The starting design is an antibody Fv modelled against a helix-turn-helix transcriptional regulator from Phaeodactylibacter sp., where it sits over the end of a helix and the neighbouring loops. All structures and binding outcomes described here are computer predictions, not measurements.

Target: MAMYISKNINFLRKGLGFTQGDVAEKIGKTIATVSDYEKGRSLPPLDITVKLCNLFGVTLDELVSRDLAREGYSPQQPLPKEHTDKGNPELLNRLLVQKLEEVAEELKENYPEAYRKLKLEELIRKGK

Starting design: VH: DVHLQESGPGLVKPSQSLSLTCYVTGYSITLVSLWTWIRQFPGNKLEWMGYILFDGSTSYNPSLKNRISITRDTSKNQFFLKLNSVTAEDTASYYCAALVLGPGGFRDYWGQGTTLTVSS VL: QIVLTQSPAIMSASPGEKVTLTCSASSTIDDGILYWYQQKPGSSPKLWIYSTSNLASGVPARFSGSGSGTSYSLTISSLEAEDGASYFCHQHLVSSSTFGGGTKLEIK

Modelled complex:
């Protein structure tokens, strides 16, 4: 499965009219770091990736796994879910870990240096 | 299918306030999008007035900052423009517009526009 | 604030000609976030080119956009009668958004 996070960050930022500085301020990073994320020189850590999802109003799956510039975005598509309840944080955590595992496998195959730097295996283990 | 339509008075007296509503169908204003007010003066010059983002945050043209307010009602899927202390220089066609993320990427949608005249 | 200057304000050209419209910025436009809109008389503007060079959905392939820094252009490789319209450049930024004065393209 191909990874689109760098392309999508650039696409969403420009479409919403944010400068790299606007994004950097919101996620607590430098303009140079945002530029590196957009060019694929570095992948954002998971906590930063979640901040980007919130900033752009997209899900983790959409930001990472879909080519938004080519496929578009259906505002009617919900997040995948097994069974969700208002007060079930364990189920939400399991869904998040599941998505992290999918992202980690794609990074390992397609971006091995970034995979190693992100230490996703540690975060996945912690979430289990 | 996304559709935008402006509604408001056609005539306002100087020093009063202009209030416009944008009715939106086919897309929730809380999804990834920019919701914008733009006006076009006689002579066709376009001026960006401001926007409200999908999360309710706003940004305004600095030349209007002390007079403009953009708000929304998410339960009605509408957003609003209020412009205070109008003068004859505010006579223009007013558009609501959106840039939304849809099939094939970002797309723009515009209302038909509504003409506002400021006259004694 | 950035001023976008479009010259000339009115341009005439015949079907089949190559036409280039220009947009000059008073300072560098960040990341090439420069859009173009087409507007026909009696209609709302329509997004034509986004982020300097990307055609909006449904825009004919004879259109192209280019530029960087302070200089941007919209080119029509072979003009058609339906291309007569006003064209506006636009800096699409949340913190600062501006339009150029427009170029009216008349078909002769």
């Amino acid at each position: 499965m191909a990874m689109y996070i760098s392309k999508n960050i650039n696409f969403l930022r420009k479409g919403l009219g944010f400068t790299q500085g606007d994004v950097a301020e919101k996620i607590g990073k430098t303009i140079a770091t945002v530029s590196d994320y957009e060019k694929g020189r570095s992948l954002p850590p998971l906590d930063i990736t979640v901040k980007l999802c919130n900033l752009f109003g997209v899900t983790l799956d959409e930001l990472v796994s879909r080519d938004l510039a080519r496929e578009g975005y259906s505002p009617q598509q919900p997040l995948p879910k097994e069974h969700t309840d208002k007060g079930n944080p364990e189920l939400l955590n399991r869904l998040l870990v599941q998505k992290l595992e999918e992202v980690a496998e794609e990074l390992k195959e397609n971006y091995p240096e970034a995979y190693r730097k992100l230490k996703l295996e540690e975060l996945i283990r912690k979430g289990k | 299918d996304v559709h935008l339509q402006e509604s408001g008075p056609g005539l306002v007296k100087p020093s009063q306030s202009l209030s416009l509503t944008c009715y939106v169908t086919g897309y929730s204003i809380t999804l990834v999008s920019l919701w914008t007010w733009i006006r076009q003066f006689p002579g066709n010059k376009l001026e960006w007035m401001g926007y409200i983002l999908f999360d309710g945050s706003t940004s305004y043209n600095p030349s209007l900052k002390n007079r403009i307010s953009i708000t929304r009602d998410t339960s009605k899927n509408q957003f609003f423009l209020k412009l205070n202390s109008v003068t004859a220089e505010d006579t223009a066609s007013y558009y609501c517009a959106a840039l939304v993320l849809g099939p094939g990427g970002f797309r723009d949608y515009w209302g038909q526009g509504t003409t506002l005249t400021v006259s004694s | 604030q950035i001023v976008l200057t479009q010259s000339p304000a009115i341009m005439s050209a015949s079907p089949g000609e190559k036409v280039t419209l220009t947009c000059s910025a008073s300072s560098t436009i960040d990341d090439g976030i420069l859009y173009w809109y087409q507007q026909k008389p009696g209609s709302s503007p329509k997004l034509w080119i986004y982020s300097t060079s990307n055609l909006a959905s449904g825009v004919p392939a004879r259109f192209s956009g280019s530029g960087s820094g302070t200089s941007y252009s919209l080119t029509i490789s072979s003009l058609e009668a339906e291309d007569g319209a006003s064209y506006f450049c636009h800096q699409h930024l949340v913190s600062s958004s501006t339009f150029g004065g427009g170029t009216k393209l008349e078909i002769k």

Residues are numbered sequentially along each chain. Heavy-chain F106, L101, L34 and F54 cover a nonpolar helical patch made of target F11, L12, G15 and L16, while heavy-chain L31 and V32 reach the loop carrying target Y73 and P75. Light-chain H92 and V94 hydrogen-bond to the target backbone where the helix ends.

Round 1 tests light-chain I33F in CDR-L1, where the isoleucine has no stable contact with the target. The predicted effect on binding is roughly neutral, and the edit is not kept. The phenylalanine reaches target K14, G17 and F18, and heavy-chain F54 picks up target L55, but heavy-chain V32 leaves target G57. Added contact alone is apparently not enough.

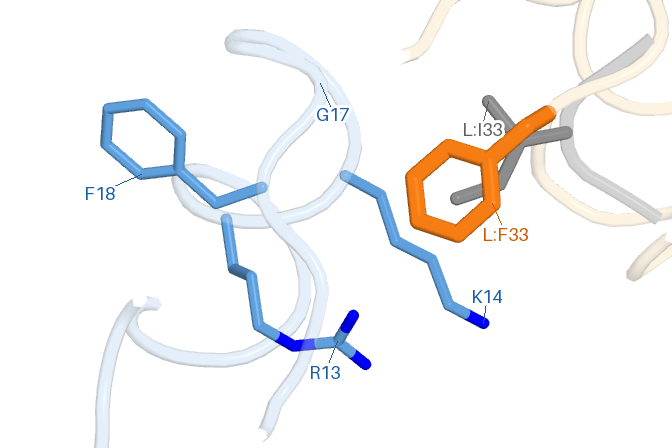
Light-chain I33F with target R13, K14, G17 and F18 in blue, the old side chain in gray and the new one in orange, with the old binder superposed on the new pose. Each close-up shows one of several predicted models, with close polar atoms joined by dashes; the text goes by what most predictions agree on, which may be fewer bonds.

Round 2 makes heavy-chain L34F in CDR-H1, replacing a leucine that rests on target L16. Introduced into the binder, the edit gives a lower predicted affinity. No reliable pose emerges, so it is only a conjecture that the ring is too bulky for this space.

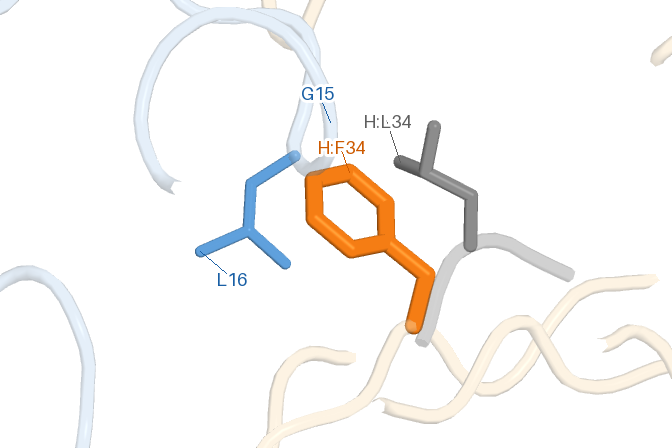
Heavy-chain L34F with target G15 and L16.

In round 3, light-chain L93F changes a CDR-L3 residue lying against target T19. Relative to the best design so far, still the starting one, it weakens the modelled association. The ring also meets only target T19. Light-chain I33 and S51 gain contacts, but heavy-chain V32 loses target Y73 and light-chain V94 loses its packing against target G17, which suggests an unfavourable adjustment of the surrounding loops.

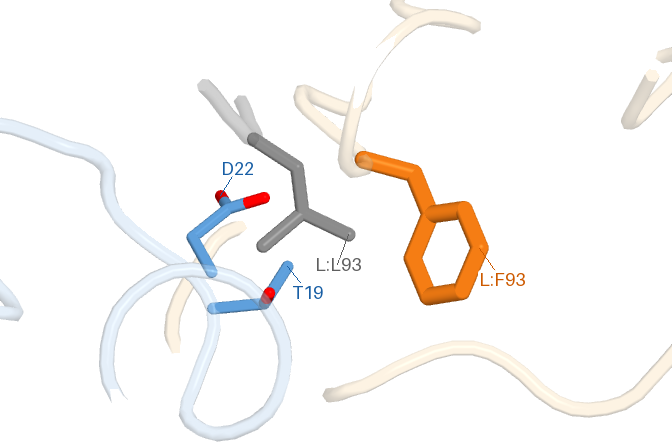
Light-chain L93F with target T19 and D22, the old binder superposed on the new pose.

Round 4 tests light-chain V94K next door. The valine lies against target G17 and F18 and shares a backbone hydrogen bond with that glycine. With the edit, predicted binding weakens sharply. The complex cannot be placed with confidence, but a plausible cause is the cost of bringing a charge onto a nonpolar surface.

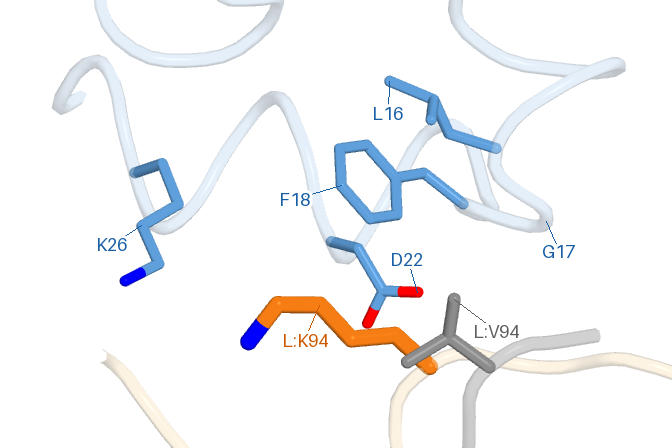
Light-chain V94K with target L16, G17, F18, D22 and K26.

Round 5 makes heavy-chain F106W in CDR-H3, where the phenylalanine covers target F11, L12 and G15. Applied to this binder, the edit is predicted to benefit binding, and it is carried forward. Tryptophan retains those contacts, extends to target L16 and hydrogen-bonds to the backbone of target F11. The glycine probably leaves room on the helix for a broad ring, and the indole supplies an NH donor that phenylalanine lacks.

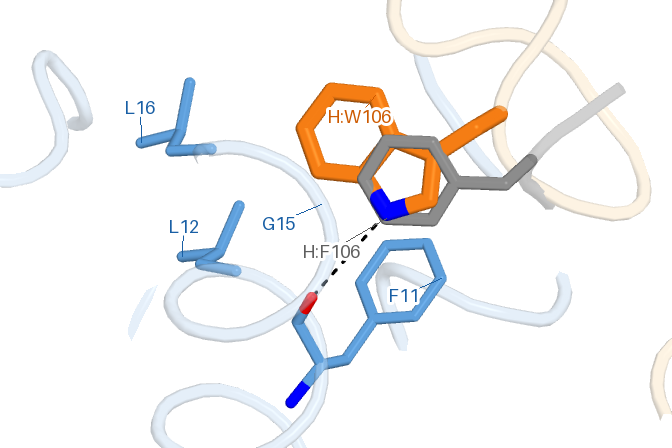
Heavy-chain F106W with target F11, L12, G15 and L16.

Round 6 tests heavy-chain L101I in the same loop, at a leucine now touching target F11, L68, G72 and Y73. The computed effect on binding is positive, and the edit is retained. Isoleucine gives up target L68, keeps the others and forms a main-chain hydrogen bond with target Y73. Branching closer to the backbone may favour a loop shape that permits this pairing.

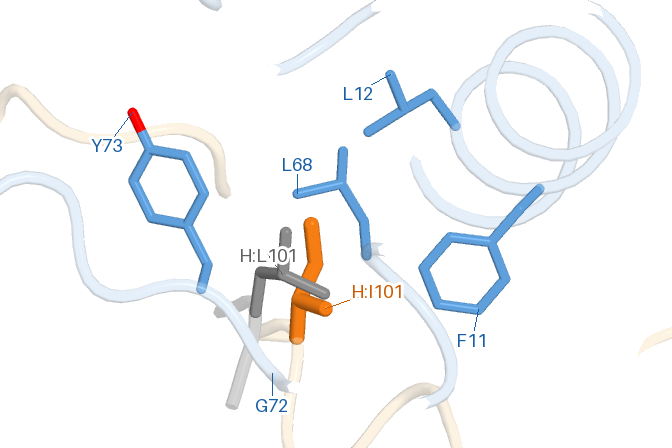
Heavy-chain L101I with target F11, L12, L68, G72 and Y73.

In round 7, light-chain S51L replaces a CDR-L2 serine that only grazes target K14. The resulting affinity is predicted to be compromised. The leucine and light-chain D31 both settle against that lysine, while light-chain Y35 moves its hydrogen bond from the backbone of target K14 to that of G15. The extra bulk may disturb a better polar arrangement.

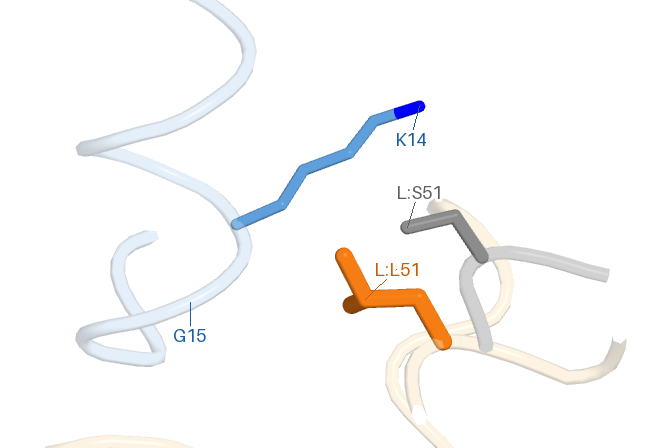
Light-chain S51L with target K14 and G15.

Round 8 makes the reversion heavy-chain W106F, removing the indole that spans target F11, L12, G15 and L16 and bonds to the F11 backbone. Relative to the best design so far, it greatly weakens the predicted association. Phenylalanine holds only target F11 and G15, without the hydrogen bond, and heavy-chain V32 loses target V58. This supports a role for the indole's size, its donor, or both.

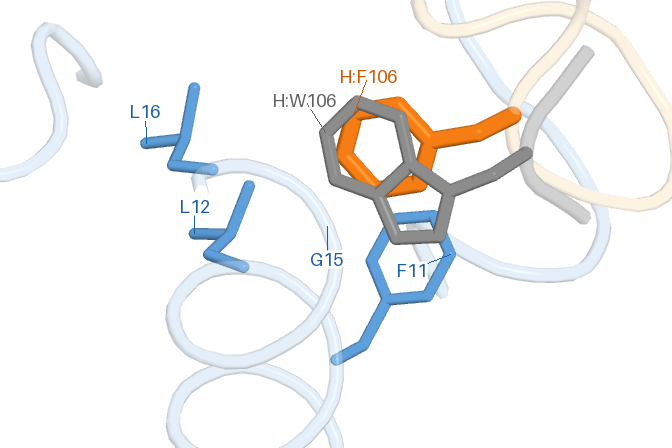
Heavy-chain W106F with target F11, L12, G15 and L16.

Round 9 tests heavy-chain S33N, at a CDR-H1 serine in marginal contact with target L16. With this edit, modelled binding weakens. Asparagine makes the same glancing contact, so the contacts do not explain the loss.

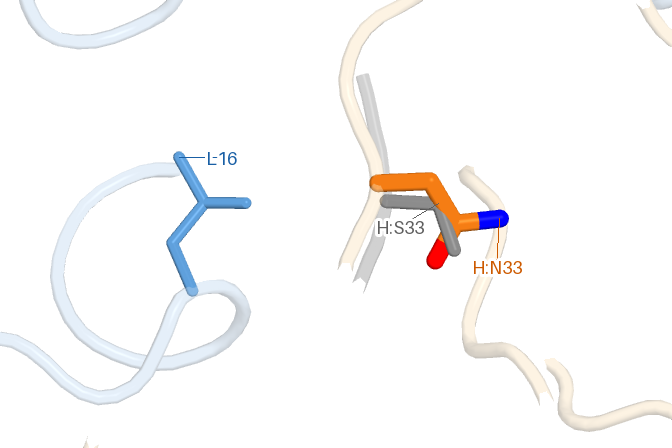
Heavy-chain S33N with target L16.

In round 10, heavy-chain F54G removes a CDR-H2 ring that lies on target F56 and G57. The edit is predicted to be detrimental to binding. Glycine makes no lasting contact and the pose shifts, with heavy-chain V32 now meeting target F56. The ring probably helps seat the binder, and glycine may also loosen the loop.

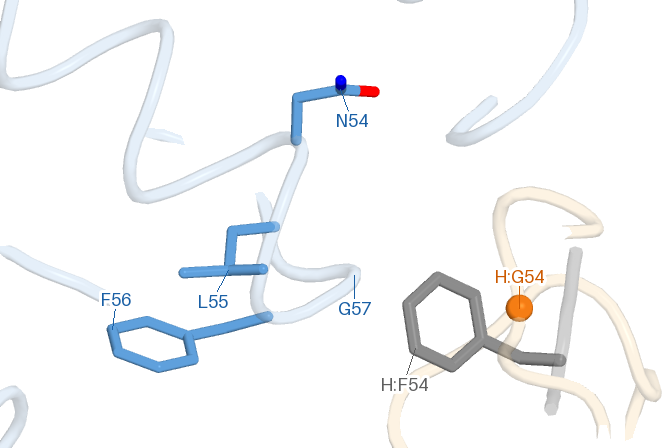
Heavy-chain F54G with target N54, L55, F56 and G57.

Round 11 makes light-chain V94F, at the valine that contacts target G17 and F18. The predicted effect on binding is positive, and the edit joins heavy-chain L101I + F106W in the best design so far. Phenylalanine has the same partners and keeps the backbone hydrogen bond to target G17. A larger nonpolar face may cover them more fully, a reading consistent with the poor result for lysine here.

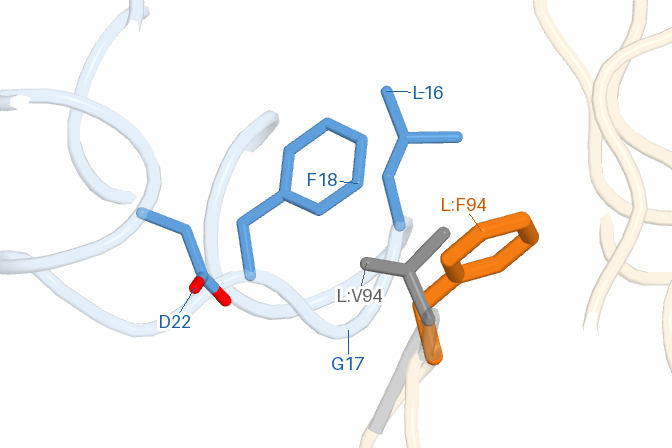
Light-chain V94F with target L16, G17, F18 and D22.

Round 12 tests heavy-chain S33M, again replacing the serine that brushes target L16. Introduced into the binder, it lowers the computed affinity. Methionine engages that leucine no better, and heavy-chain V32, F54 and W106 all lose contact with it, although heavy-chain I101 gains target L68. Together with the asparagine result, this suggests that a small residue best supports the loop.

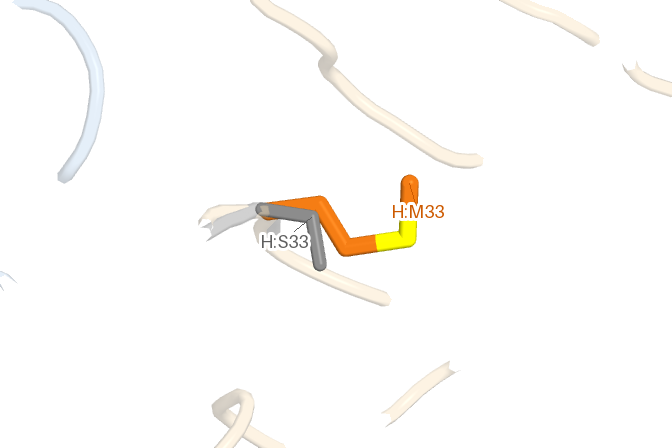
Heavy-chain S33M, the old binder superposed on the new pose, with no target residue near enough to draw.

In round 13, light-chain H92R replaces a CDR-L3 histidine that rests on target G15 and hydrogen-bonds to its backbone. Relative to the best design so far, the modelled association is weaker. Arginine merely skims target G17, and light-chain F94 loses its packing there, while heavy-chain L99 gains target G15. The compact histidine seems better placed to bond to the end of the helix than the long, flexible arginine.

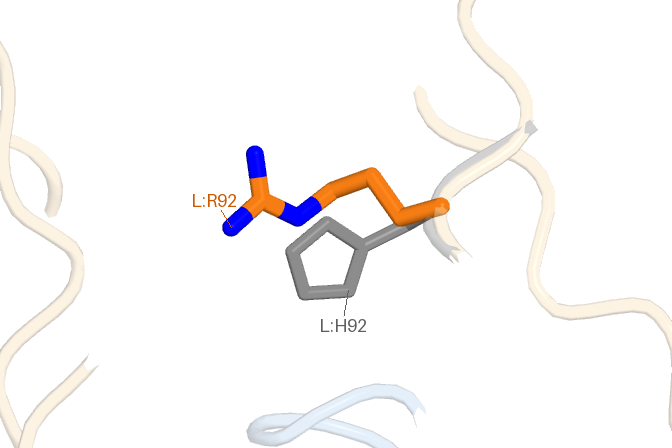
Light-chain H92R, the old binder superposed on the new pose, with no target residue near enough to draw.

Round 14 makes light-chain S51R, at the serine on the fringe of target K14. With arginine, predicted binding weakens. The new side chain lies against the lysine and heavy-chain L53 gains target F18, but light-chain D30 loses its salt bridge to target R13 and light-chain H92 its packing on target G15. Like charges may repel, though the loss with leucine points to bulk as the shared problem.

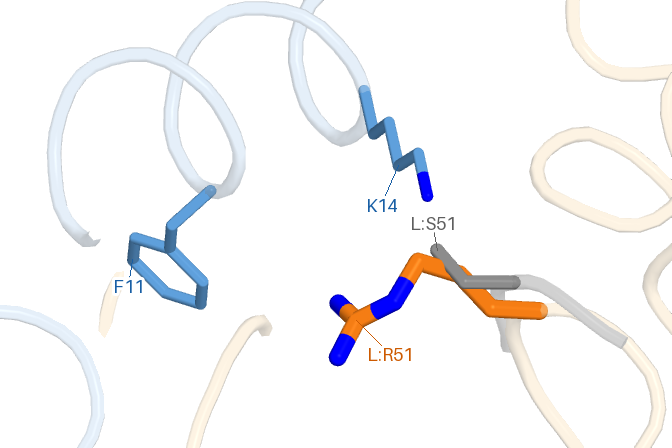
Light-chain S51R with target F11 and K14.

Round 15 repeats heavy-chain W106F, now with light-chain F94 present. The tryptophan still covers target F11, L12, G15 and L16 and bonds to the F11 backbone. The edit is predicted to be strongly detrimental to binding. Contact again shrinks to target F11 and G15, without the hydrogen bond. Heavy-chain L99 gains target G15, but light-chain H92 and F94 lose packing, so the indole may also help position the light chain.

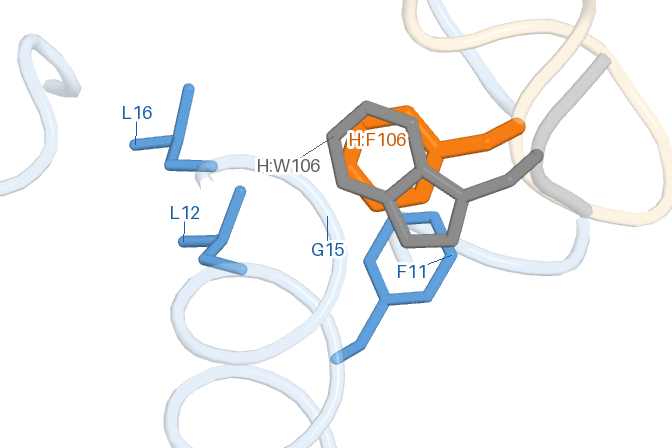
Heavy-chain W106F with target F11, L12, G15 and L16.

Round 16 tests heavy-chain V32W in CDR-H1, where the valine nestles among target L16, V58 and Y73. The computed effect on binding is strongly negative. Tryptophan touches target L12, L16, G57 and Y73 and hydrogen-bonds to the backbone of target F56, and heavy-chain L99 gains target G15. However, heavy-chain L31 loses target Y73, heavy-chain L34 loses target L16, and heavy-chain W106 loses its hydrogen bond. The large ring probably wins its contacts by displacing more valuable ones.

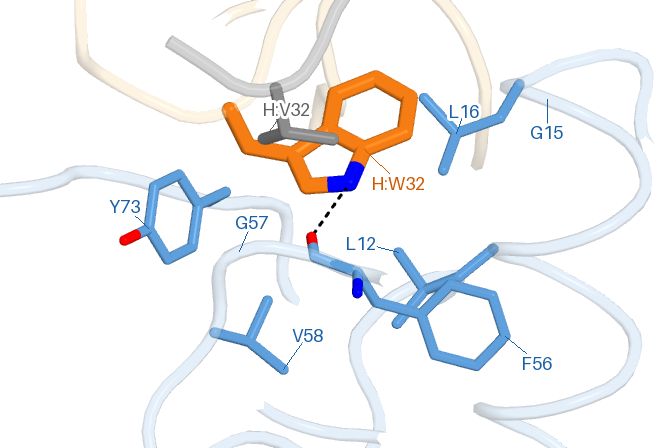
Heavy-chain V32W with target L12, G15, L16, F56, G57, V58 and Y73.

The best design overall is that of round 11, carrying heavy-chain L101I + F106W and light-chain V94F. Its predicted binding is far better than that of the starting design, and its interface is modelled with confidence.

Final design: VH: DVHLQESGPGLVKPSQSLSLTCYVTGYSITLVSLWTWIRQFPGNKLEWMGYILFDGSTSYNPSLKNRISITRDTSKNQFFLKLNSVTAEDTASYYCAALVIGPGGWRDYWGQGTTLTVSS VL: QIVLTQSPAIMSASPGEKVTLTCSASSTIDDGILYWYQQKPGSSPKLWIYSTSNLASGVPARFSGSGSGTSYSLTISSLEAEDGASYFCHQHLFSSSTFGGGTKLEIK

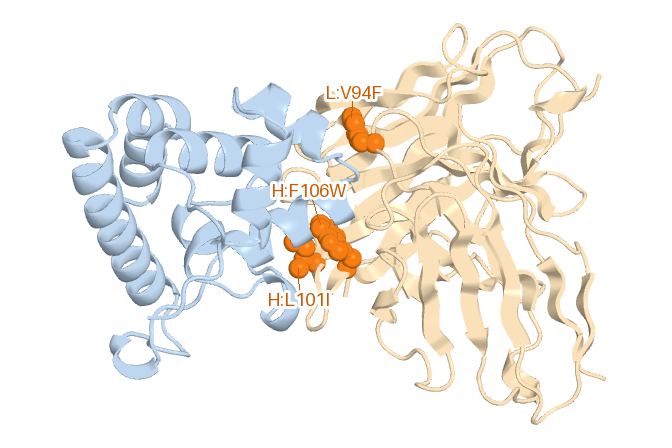
The final complex, with the target in pale blue, the binder in pale orange and the side chains that differ from the start as orange spheres.

Against this target, the predictions favour close nonpolar packing combined with hydrogen bonds to exposed backbone. They favour tryptophan at heavy-chain 106, across target F11, L12, G15 and L16, and isoleucine at heavy-chain 101, beside target Y73. In that arrangement, heavy-chain G104 and G105 also pair with the target backbone around A69 and R70. On the light chain, they favour phenylalanine at 94 over target G17 and F18, and histidine at 92 against target G15. Heavy-chain 54 is best left aromatic, and heavy-chain 32 and 34 and light-chain 93 aliphatic. The changes to avoid are large rings at those aliphatic sites, long cationic side chains at light-chain 92 or 94, and enlargement of the serines at heavy-chain 33 and light-chain 51. Added bulk appears to help only where the neighbouring contacts survive it.